# Fitting an antibody Fv to a Curtobacterium metalloprotease

The target is a metalloprotease from Curtobacterium, possibly just one domain of it.

Target sequence: MHIVVRRSGGLAGTSRGWRVDTESRDDPDAWYDLVGALPREEPVRRRRVVPDDFTWTVTVARTTVTIPGSQLDGPWAALVRRVRDEGDPD

The site includes a loop, G10 to G13, flanked by strands bearing R6, R7, T14, S15 and R16. It extends across D53, F54 and W56 to L72 and a helix carrying A77, V80, R81 and R84.

Starting antibody Fv: VH: EVQLVQSGAEVKKPGESLKISCKGSGYSVTNNEIGWVRQMPGKGLEWMGLINIDNSYTEYSPSFQGQVTISADKSITTAYLQWSSLKASDTAMYYCARSYDIRGKYDISWGQGTLVTVSS VL: DIVMTQTPLSSPVTLGQPASISCRSSQSLVDKFGDNFLSWLQQRPGQPPRLLIYEASNRASGVPDRFSGSGAGTDFTLKISRVEAEDVGVYYCMQELSKPVTFGGGTKVEIK

Predicted structure:
Amino acid sequence: MHIVVRRSGGLAGTSRGWRVDTESRDDPDAWYDLVGALPREEPVRRRRVVPDDFTWTVTVARTTVTIPGSQLDGPWAALVRRVRDEGDPD
Amino acid sequence: EVQLVQSGAEVKKPGESLKISCKGSGYSVTNNEIGWVRQMPGKGLEWMGLINIDNSYTEYSPSFQGQVTISADKSITTAYLQWSSLKASDTAMYYCARSYDIRGKYDISWGQGTLVTVSS
Amino acid sequence: DIVMTQTPLSSPVTLGQPASISCRSSQSLVDKFGDNFLSWLQQRPGQPPRLLIYEASNRASGVPDRFSGSGAGTDFTLKISRVEAEDVGVYYCMQELSKPVTFGGGTKVEIK
């Protein structure tokens, strides 16, 4: 499956993206475990102390979720981190 | 390449209105937000705010909230910066900017600037 | 607002010699993923700003390798290994982590 992560914000809506095709990776089961851990509900609406005014969009296969940076935590943050670390620029 | 073309220089008197423009063009449009930056004569840079041209979502720096209006016309990919009543302290160079990422190469495209002079 | 403090205010440099510009932020510019949202801009006389460095250390497209950025958290440095005549201008640091976006006061680099 395809996973696409984008971050937008900053001076002029800075937008950067990363993508991965989990079927092209050495450990696809680890990717499926990350996706399987995602909440099925909307993210918890709790403001974090650390400033992060970026907006994140995460597309898993054909489903896209929009997450404010201040609310990006838990399993969503774990997926974003791995796509950024191991994926390709999009 | 992403290009931003701004409207020409303006000479105005205090109390007059003004609307300046920033038109985007280019072959890769991964971001439809345009930011505005002020540079007063001989001074540094100040972020004024931004607008998303597609949905008109707008953010202002607190220093500029209520001082200017940022707007857009999606049909011509143009952002605007507008004053209802200019002050001499509005004399500055105004830049628009758009960020983009093409194949992992991040950059910021800047307009050429619009000089606004407000004098009695 | 995050306050950005640049030093020096002016940096006269002999052609071919290095220049170093410091930027300090009033708050950490590190996000939860370890990225530092500090950029360096160059403004040549009579021109709009130009991005040199993003995320503290990445050169933007077309920026010569004599420009390098380093630092993390609240302390950042831009270095020009060998200053050329075309490097004359004002250099700004800029943070994008927290709105409003804020800039350092600028450092004028000139040939002495």

Binder residues are labelled heavy or light, and unlabelled residues belong to the target. Numbering is sequential along each chain. All structures and outcomes here come from a structure prediction model, so real binding may differ.

The starting design is the first lead. Both its chains surround L11, while light CDR1 lies against the helix.

## Heavy L50->D / heavy R103->Y

These mutations in heavy CDR2 and CDR3 leave predicted affinity about the same. Heavy position 50 only grazes G10, L11 and G13 with either side chain, and heavy position 103 stays at the fringe of P89. Such marginal contact may explain why the charge changes are tolerated.

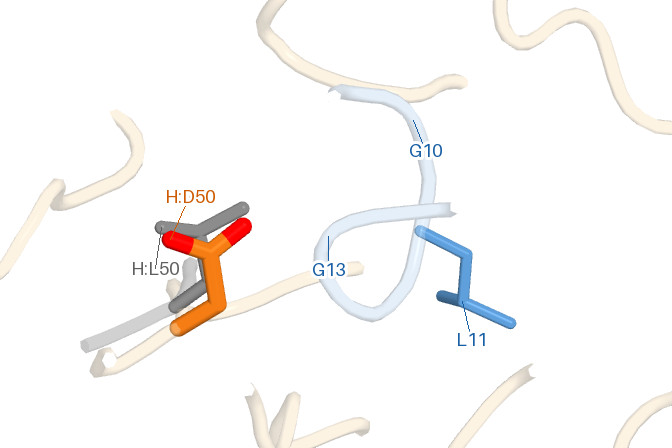
Heavy L50->D beside G10, L11 and G13, with the old side chain gray, the new one orange and target residues blue. In every panel, a dashed line is a polar contact in that particular model; the description keeps to bonds found in a majority of the models.

## Heavy E33->S

Computed binding goes up sharply with heavy E33->S, in CDR1. The glutamate rests against G13, whereas serine merely brushes A12. Elsewhere, light L97 gains contact with F54, while heavy Y106 loses its hydrogen bond to T14 and light M94 leaves L11.

The contacts alone do not explain so large a gain. Plausibly, a carboxylate is costly to strip of water against a small, uncharged loop, and serine removes that cost. This design becomes the current lead.

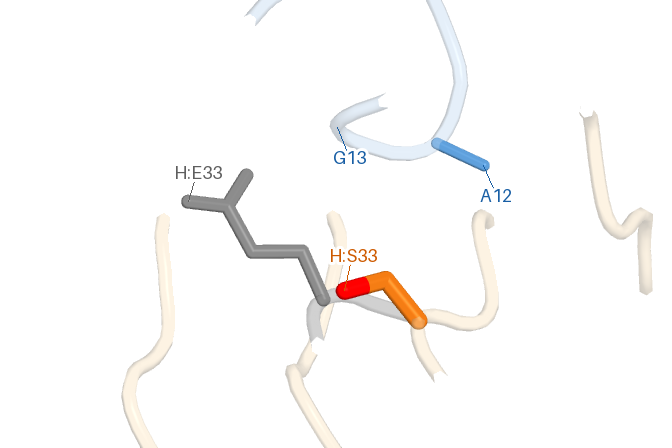
Heavy E33->S beside A12 and G13.

## Heavy L50->S

Heavy L50->S gives a poorer predicted binder. In the current lead this leucine lies against A12. Serine keeps that contact, and heavy S33 now meets G13, so no lost partner explains the decline. Serine may simply offer the loop less nonpolar surface.

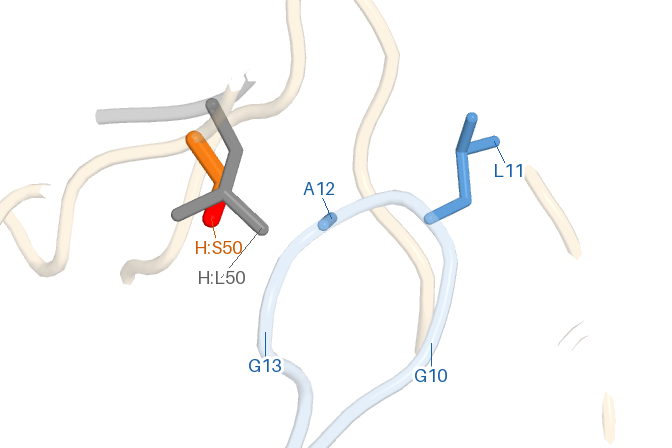
Heavy L50->S with the target loop from G10 to G13.

## Light F33->L / light K99->N

Predicted affinity decreases with this pair, in light CDR1 and CDR3. The light F33 ring spans W56, L72, A77, V80, R81 and R84. Leucine misses A77 and V80, although its backbone bonds to R84. At light position 99, a backbone hydrogen bond moves from D53 to D52. Poorer filling beside the helix is a possible cause, but neither mutation is tested alone.

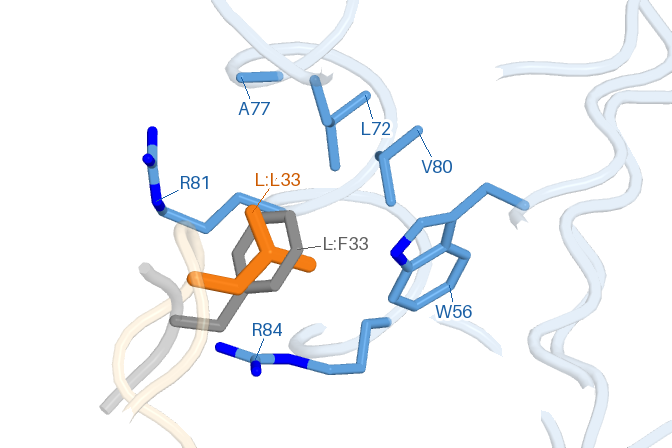
Light F33->L among W56, L72, A77, V80, R81 and R84.

## Light L97->V

With light L97->V, in CDR3, computed binding goes down. Valine preserves the backbone hydrogen bond to D53 and the contact with F54, but no longer reaches D52. A shorter side chain that branches near the backbone seems to fit this surface less well.

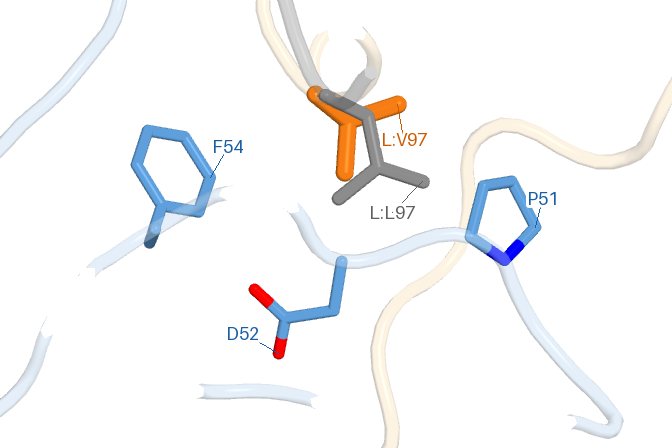
Light L97->V near P51, D52 and F54.

## Heavy A97->L / heavy D101->R

Together, these heavy CDR3 mutations make little difference to predicted affinity. Leucine settles against L11, which alanine scarcely reaches. Light M94 and light E96 also close on L11 as heavy W110 withdraws.

The new arginine forfeits the salt bridge to R16 and brings positive charge near R7 and R16, while light D35 gains a bridge to R7. Gains and penalties may cancel, and the pair is not kept.

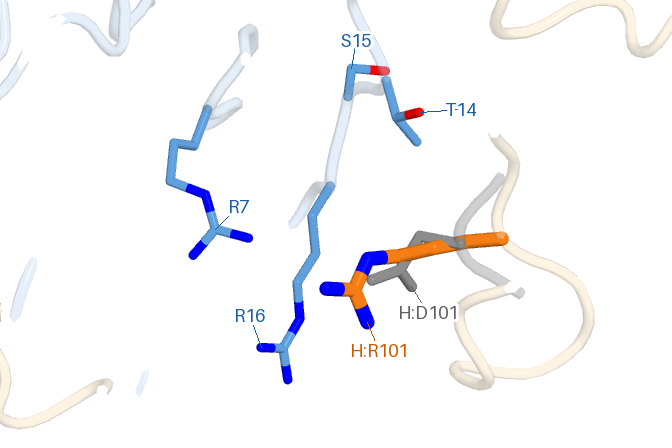
Heavy D101->R near R7, T14, S15 and R16.

## Heavy N31->H / light F33->L

Computed binding holds steady with these mutations, one in each CDR1. Histidine trades the asparagine's hydrogen bond to the A12 backbone for contact with T14. Leucine again misses V80 but this time retains A77. Nearby, light K32 exchanges hydrogen bonds to L72 and R81 for a salt bridge to D73. Leucine thus appears tolerable in some settings, though the current lead stands.

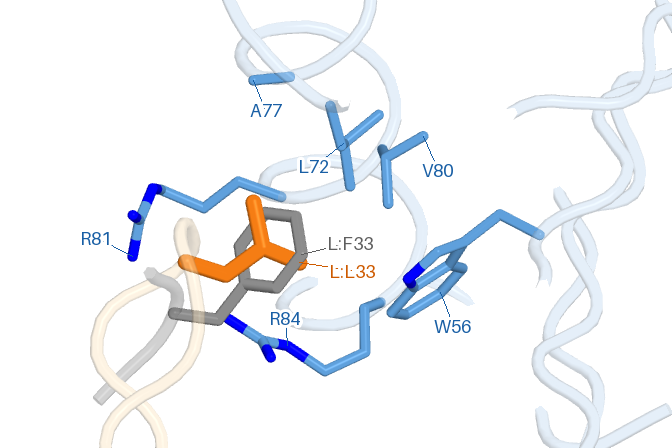
Light F33->L with W56, L72 and helix residues A77, V80, R81 and R84.

## Light K32->E / light F37->Q

Predicted affinity is much lower after this double mutation in light CDR1. Lysine lies along L72 and donates hydrogen bonds to the G69 and L72 backbones. Glutamate cannot donate these and hardly meets either residue. Glutamine gives up the phenylalanine's packing against R7 and F54. Either loss could matter, and a new salt bridge from light D31 to R7 evidently does not compensate.

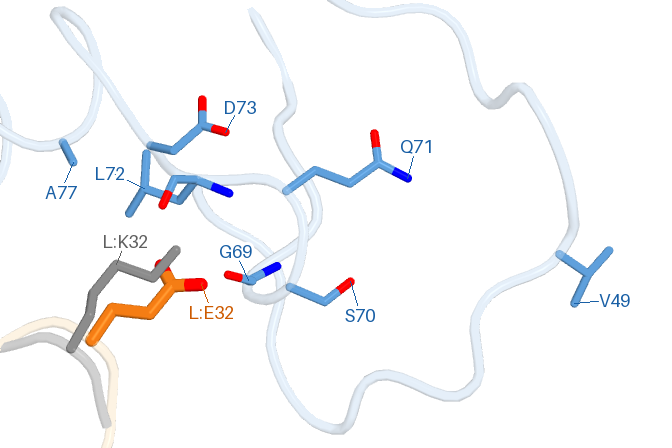
Light K32->E near G69, Q71, L72 and D73.

## Heavy T30->H / light D31->Y

The design with these two CDR1 mutations is a poorer predicted binder. Threonine only skims S15, while histidine lies against R6 and hydrogen-bonds to it. Tyrosine replaces a like-charge approach to D52 with a hydrogen bond and reaches F54 and W56.

These changes look favorable and do not account for the result. Light K32 does lose its backbone bond to R81, which may signal that the added bulk disturbs its loop.

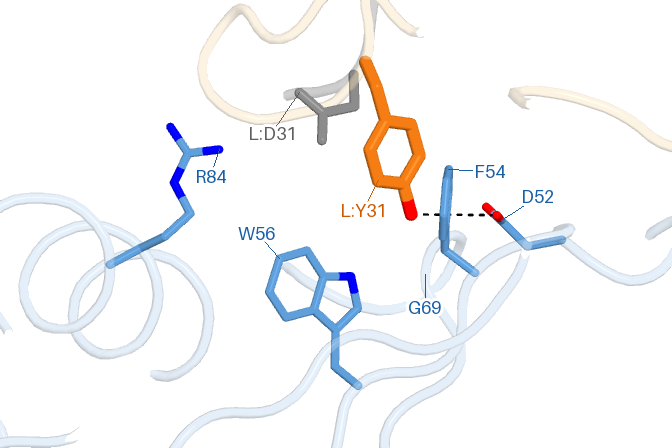
Light D31->Y near D52, F54 and W56.

## Heavy Y100->L / light L97->Y

Predicted affinity is essentially unchanged by this pair of CDR3 mutations. Heavy position 100 loses its faint contact with T14. At light position 97, tyrosine keeps the leucine's interactions with D52, D53 and F54 and adds P51, which light S98 also engages. There seems to be room for a ring here, but the pair is not carried forward.

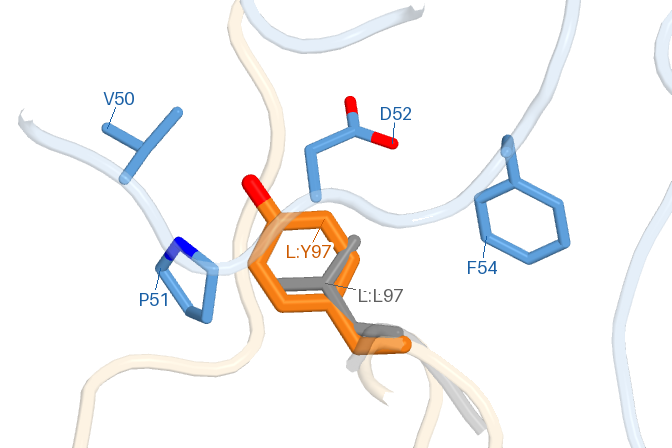
Light L97->Y beside V50, P51, D52 and F54.

## Heavy Y100->P / light K99->N

Predicted affinity increases with these two CDR3 mutations. Proline has no stable target contact where tyrosine grazed T14, and asparagine loses the lysine's backbone bond to D53. The gains lie elsewhere: heavy T30 meets R6, heavy N31 bonds to the S15 backbone, and framework residue heavy V37 reaches L11. Meanwhile, heavy D101 loses its salt bridge to R16 and heavy L50 leaves A12.

Proline restricts the backbone and may reseat the heavy loops, but the credit cannot be assigned to either mutation. Both join heavy S33 in the current lead.

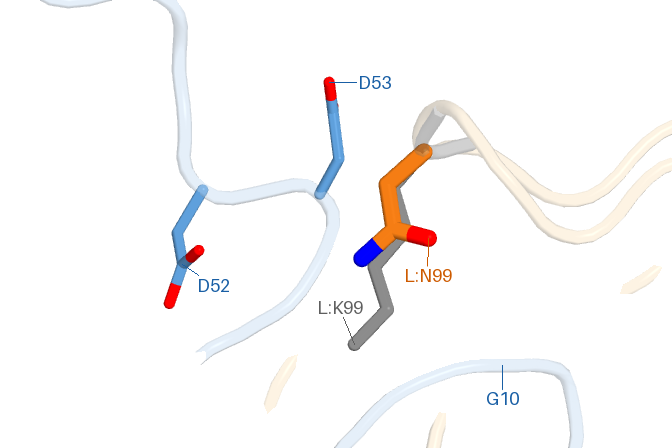
Light K99->N near G10, D52 and D53.

## Light F37->L

Computed binding goes down steeply with light F37->L, in CDR1. Leucine still touches F54 but loses R7, and light L97 also parts from F54. A flat aromatic face can lie along an arginine in a way leucine cannot. This suggests that the ring itself matters, consistent with the earlier design carrying glutamine here.

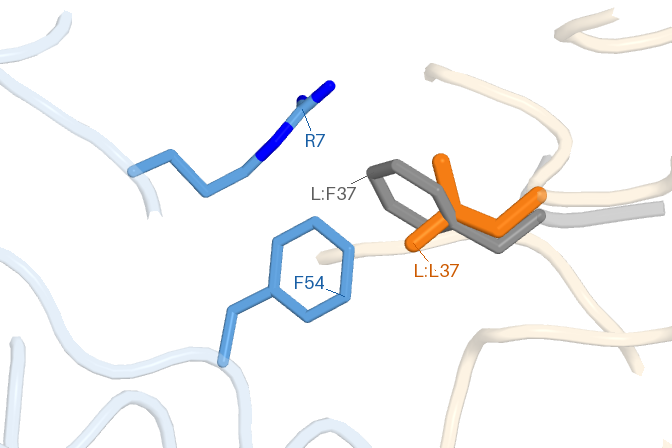
Light F37->L with R7 and F54.

## Light F33->H

Light F33->H makes a far poorer predicted binder. Histidine keeps R81 and hydrogen-bonds to R84, but abandons W56, L72, A77 and V80. Leucine retains much of that nonpolar patch and its designs fare less badly, so hydrophobic character probably matters more here than a ring alone.

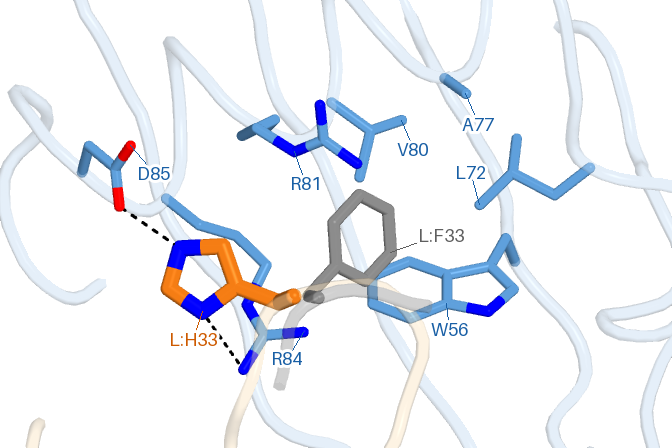
Light F33->H among W56, L72, A77, V80, R81 and R84.

## Heavy S33->T

Predicted affinity is lower with heavy S33->T. Threonine presses against A12 and G13, which serine only brushes, while heavy T30 loses R6 and heavy N31 loses its bond to S15. Both glutamate and neutral threonine trail serine, suggesting that size matters here, whatever charge adds.

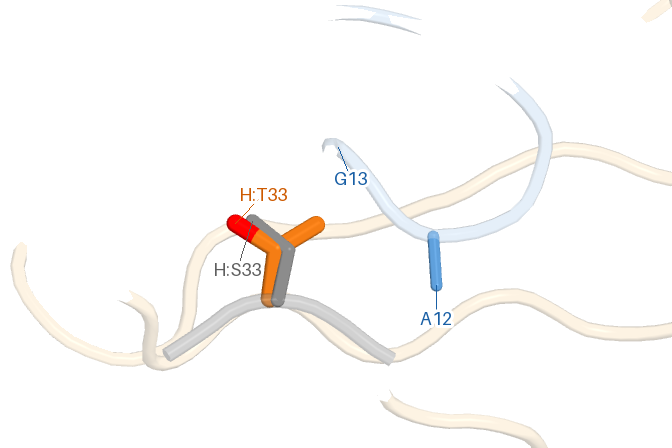
Heavy S33->T beside A12 and G13.

## Light L97->V in the current lead

In this new background, light L97->V decreases predicted affinity again. Valine retains F54 and even adds contact with P51 and a backbone bond to D53, so the contacts offer no explanation. The repeated result points to valine's shape more than to the earlier loss of D52.

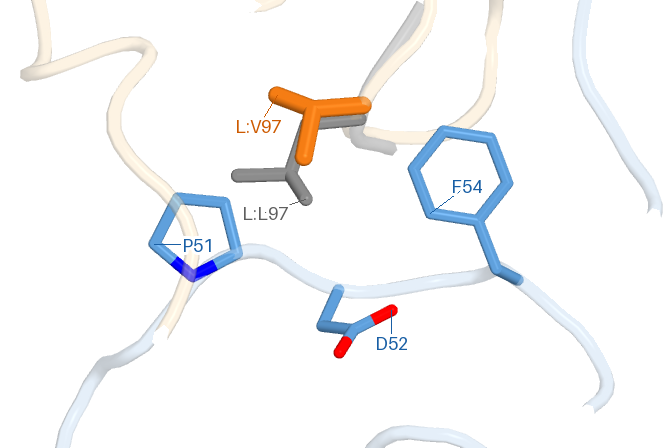
Light L97->V with P51, D52 and F54.

## Heavy Y106->T

Computed binding goes down with heavy Y106->T, in CDR3. Tyrosine covers both T14 and R16, whereas threonine reaches only T14. Heavy S99 also loses its hydrogen bond to T14. The long aromatic side chain appears better able to span this strand.

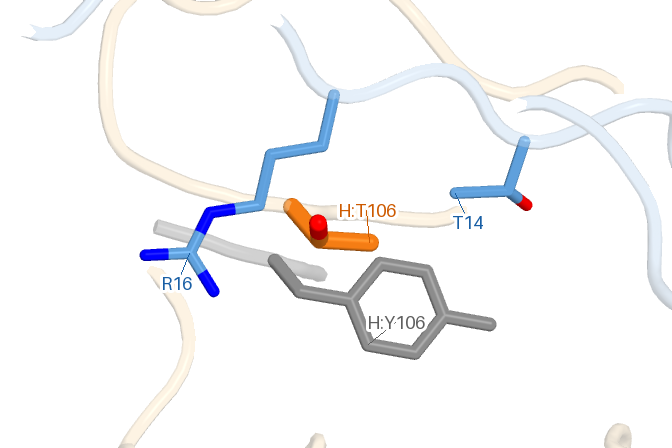
Heavy Y106->T beside T14 and R16.

## Heavy A97->W / light L97->N

Predicted affinity decreases greatly with this pair of CDR3 mutations. Tryptophan lies against A12 and bonds to its backbone, where alanine makes only glancing contact. Asparagine loses the leucine's hold on F54.

The binder shifts on the target, and L11 loses both its contact with heavy V37 and its hydrogen bond from heavy W47. Crowding by tryptophan, lost hydrophobic contact or both could be responsible.

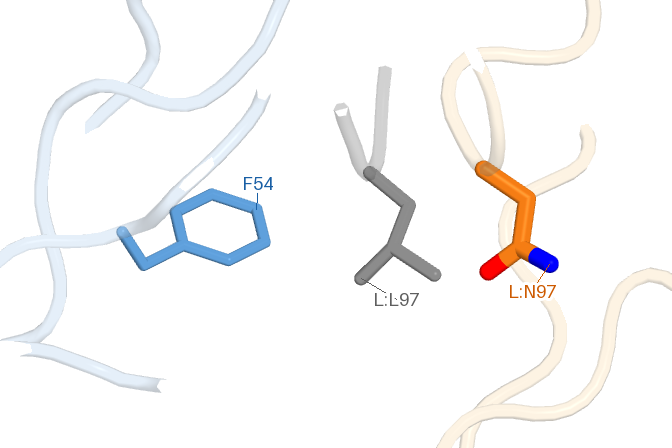
Light L97->N near F54.

## The resulting design

The best design carries heavy E33->S / heavy Y100->P / light K99->N. Its predicted affinity is much higher than that of the starting design, and its interface is modelled with moderate confidence.

Final sequences: VH: EVQLVQSGAEVKKPGESLKISCKGSGYSVTNNSIGWVRQMPGKGLEWMGLINIDNSYTEYSPSFQGQVTISADKSITTAYLQWSSLKASDTAMYYCARSPDIRGKYDISWGQGTLVTVSS VL: DIVMTQTPLSSPVTLGQPASISCRSSQSLVDKFGDNFLSWLQQRPGQPPRLLIYEASNRASGVPDRFSGSGAGTDFTLKISRVEAEDVGVYYCMQELSNPVTFGGGTKVEIK

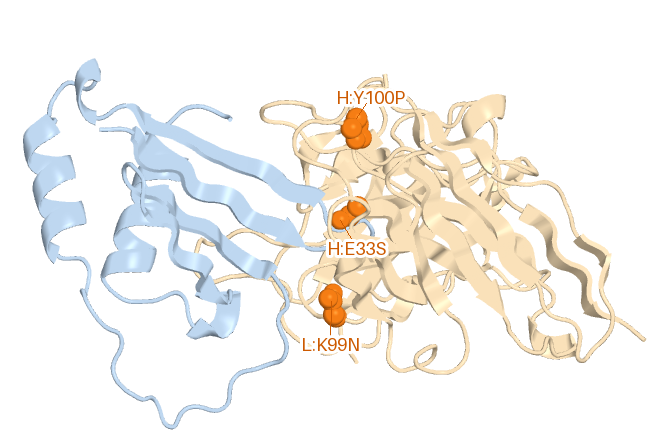
The final complex, with the target pale blue, the binder pale orange and side chains that differ from the start as orange spheres.

## What the target wants

The predictions favor a largely nonpolar enclosure for L11, formed by heavy V37, heavy W47 and heavy W110 with light M94, light V101 and light F103. Beside it, heavy position 33 does best with a small side chain such as serine. Heavy P100 and light N99 are favored as a pair, despite little direct contact.

Aromatic residues appear to carry much of the remaining interface: light F33 on the hydrophobic patch around W56 and L72, light F37 against R7 and F54, and heavy Y106 across T14 and R16. Light position 97 suits leucine, and possibly tyrosine, against F54. Light K32 donates a hydrogen bond to the target backbone, while light D35 and light E55, neither of them varied, pair with target arginines.

The predictions argue against polar replacements for light F33 and light F37, smaller side chains at light positions 37 and 97 or heavy position 106, and extra bulk at heavy position 33. Added contacts alone are a poor guide to computed binding, which is highest when the aromatic contacts are preserved and the target's loop has room.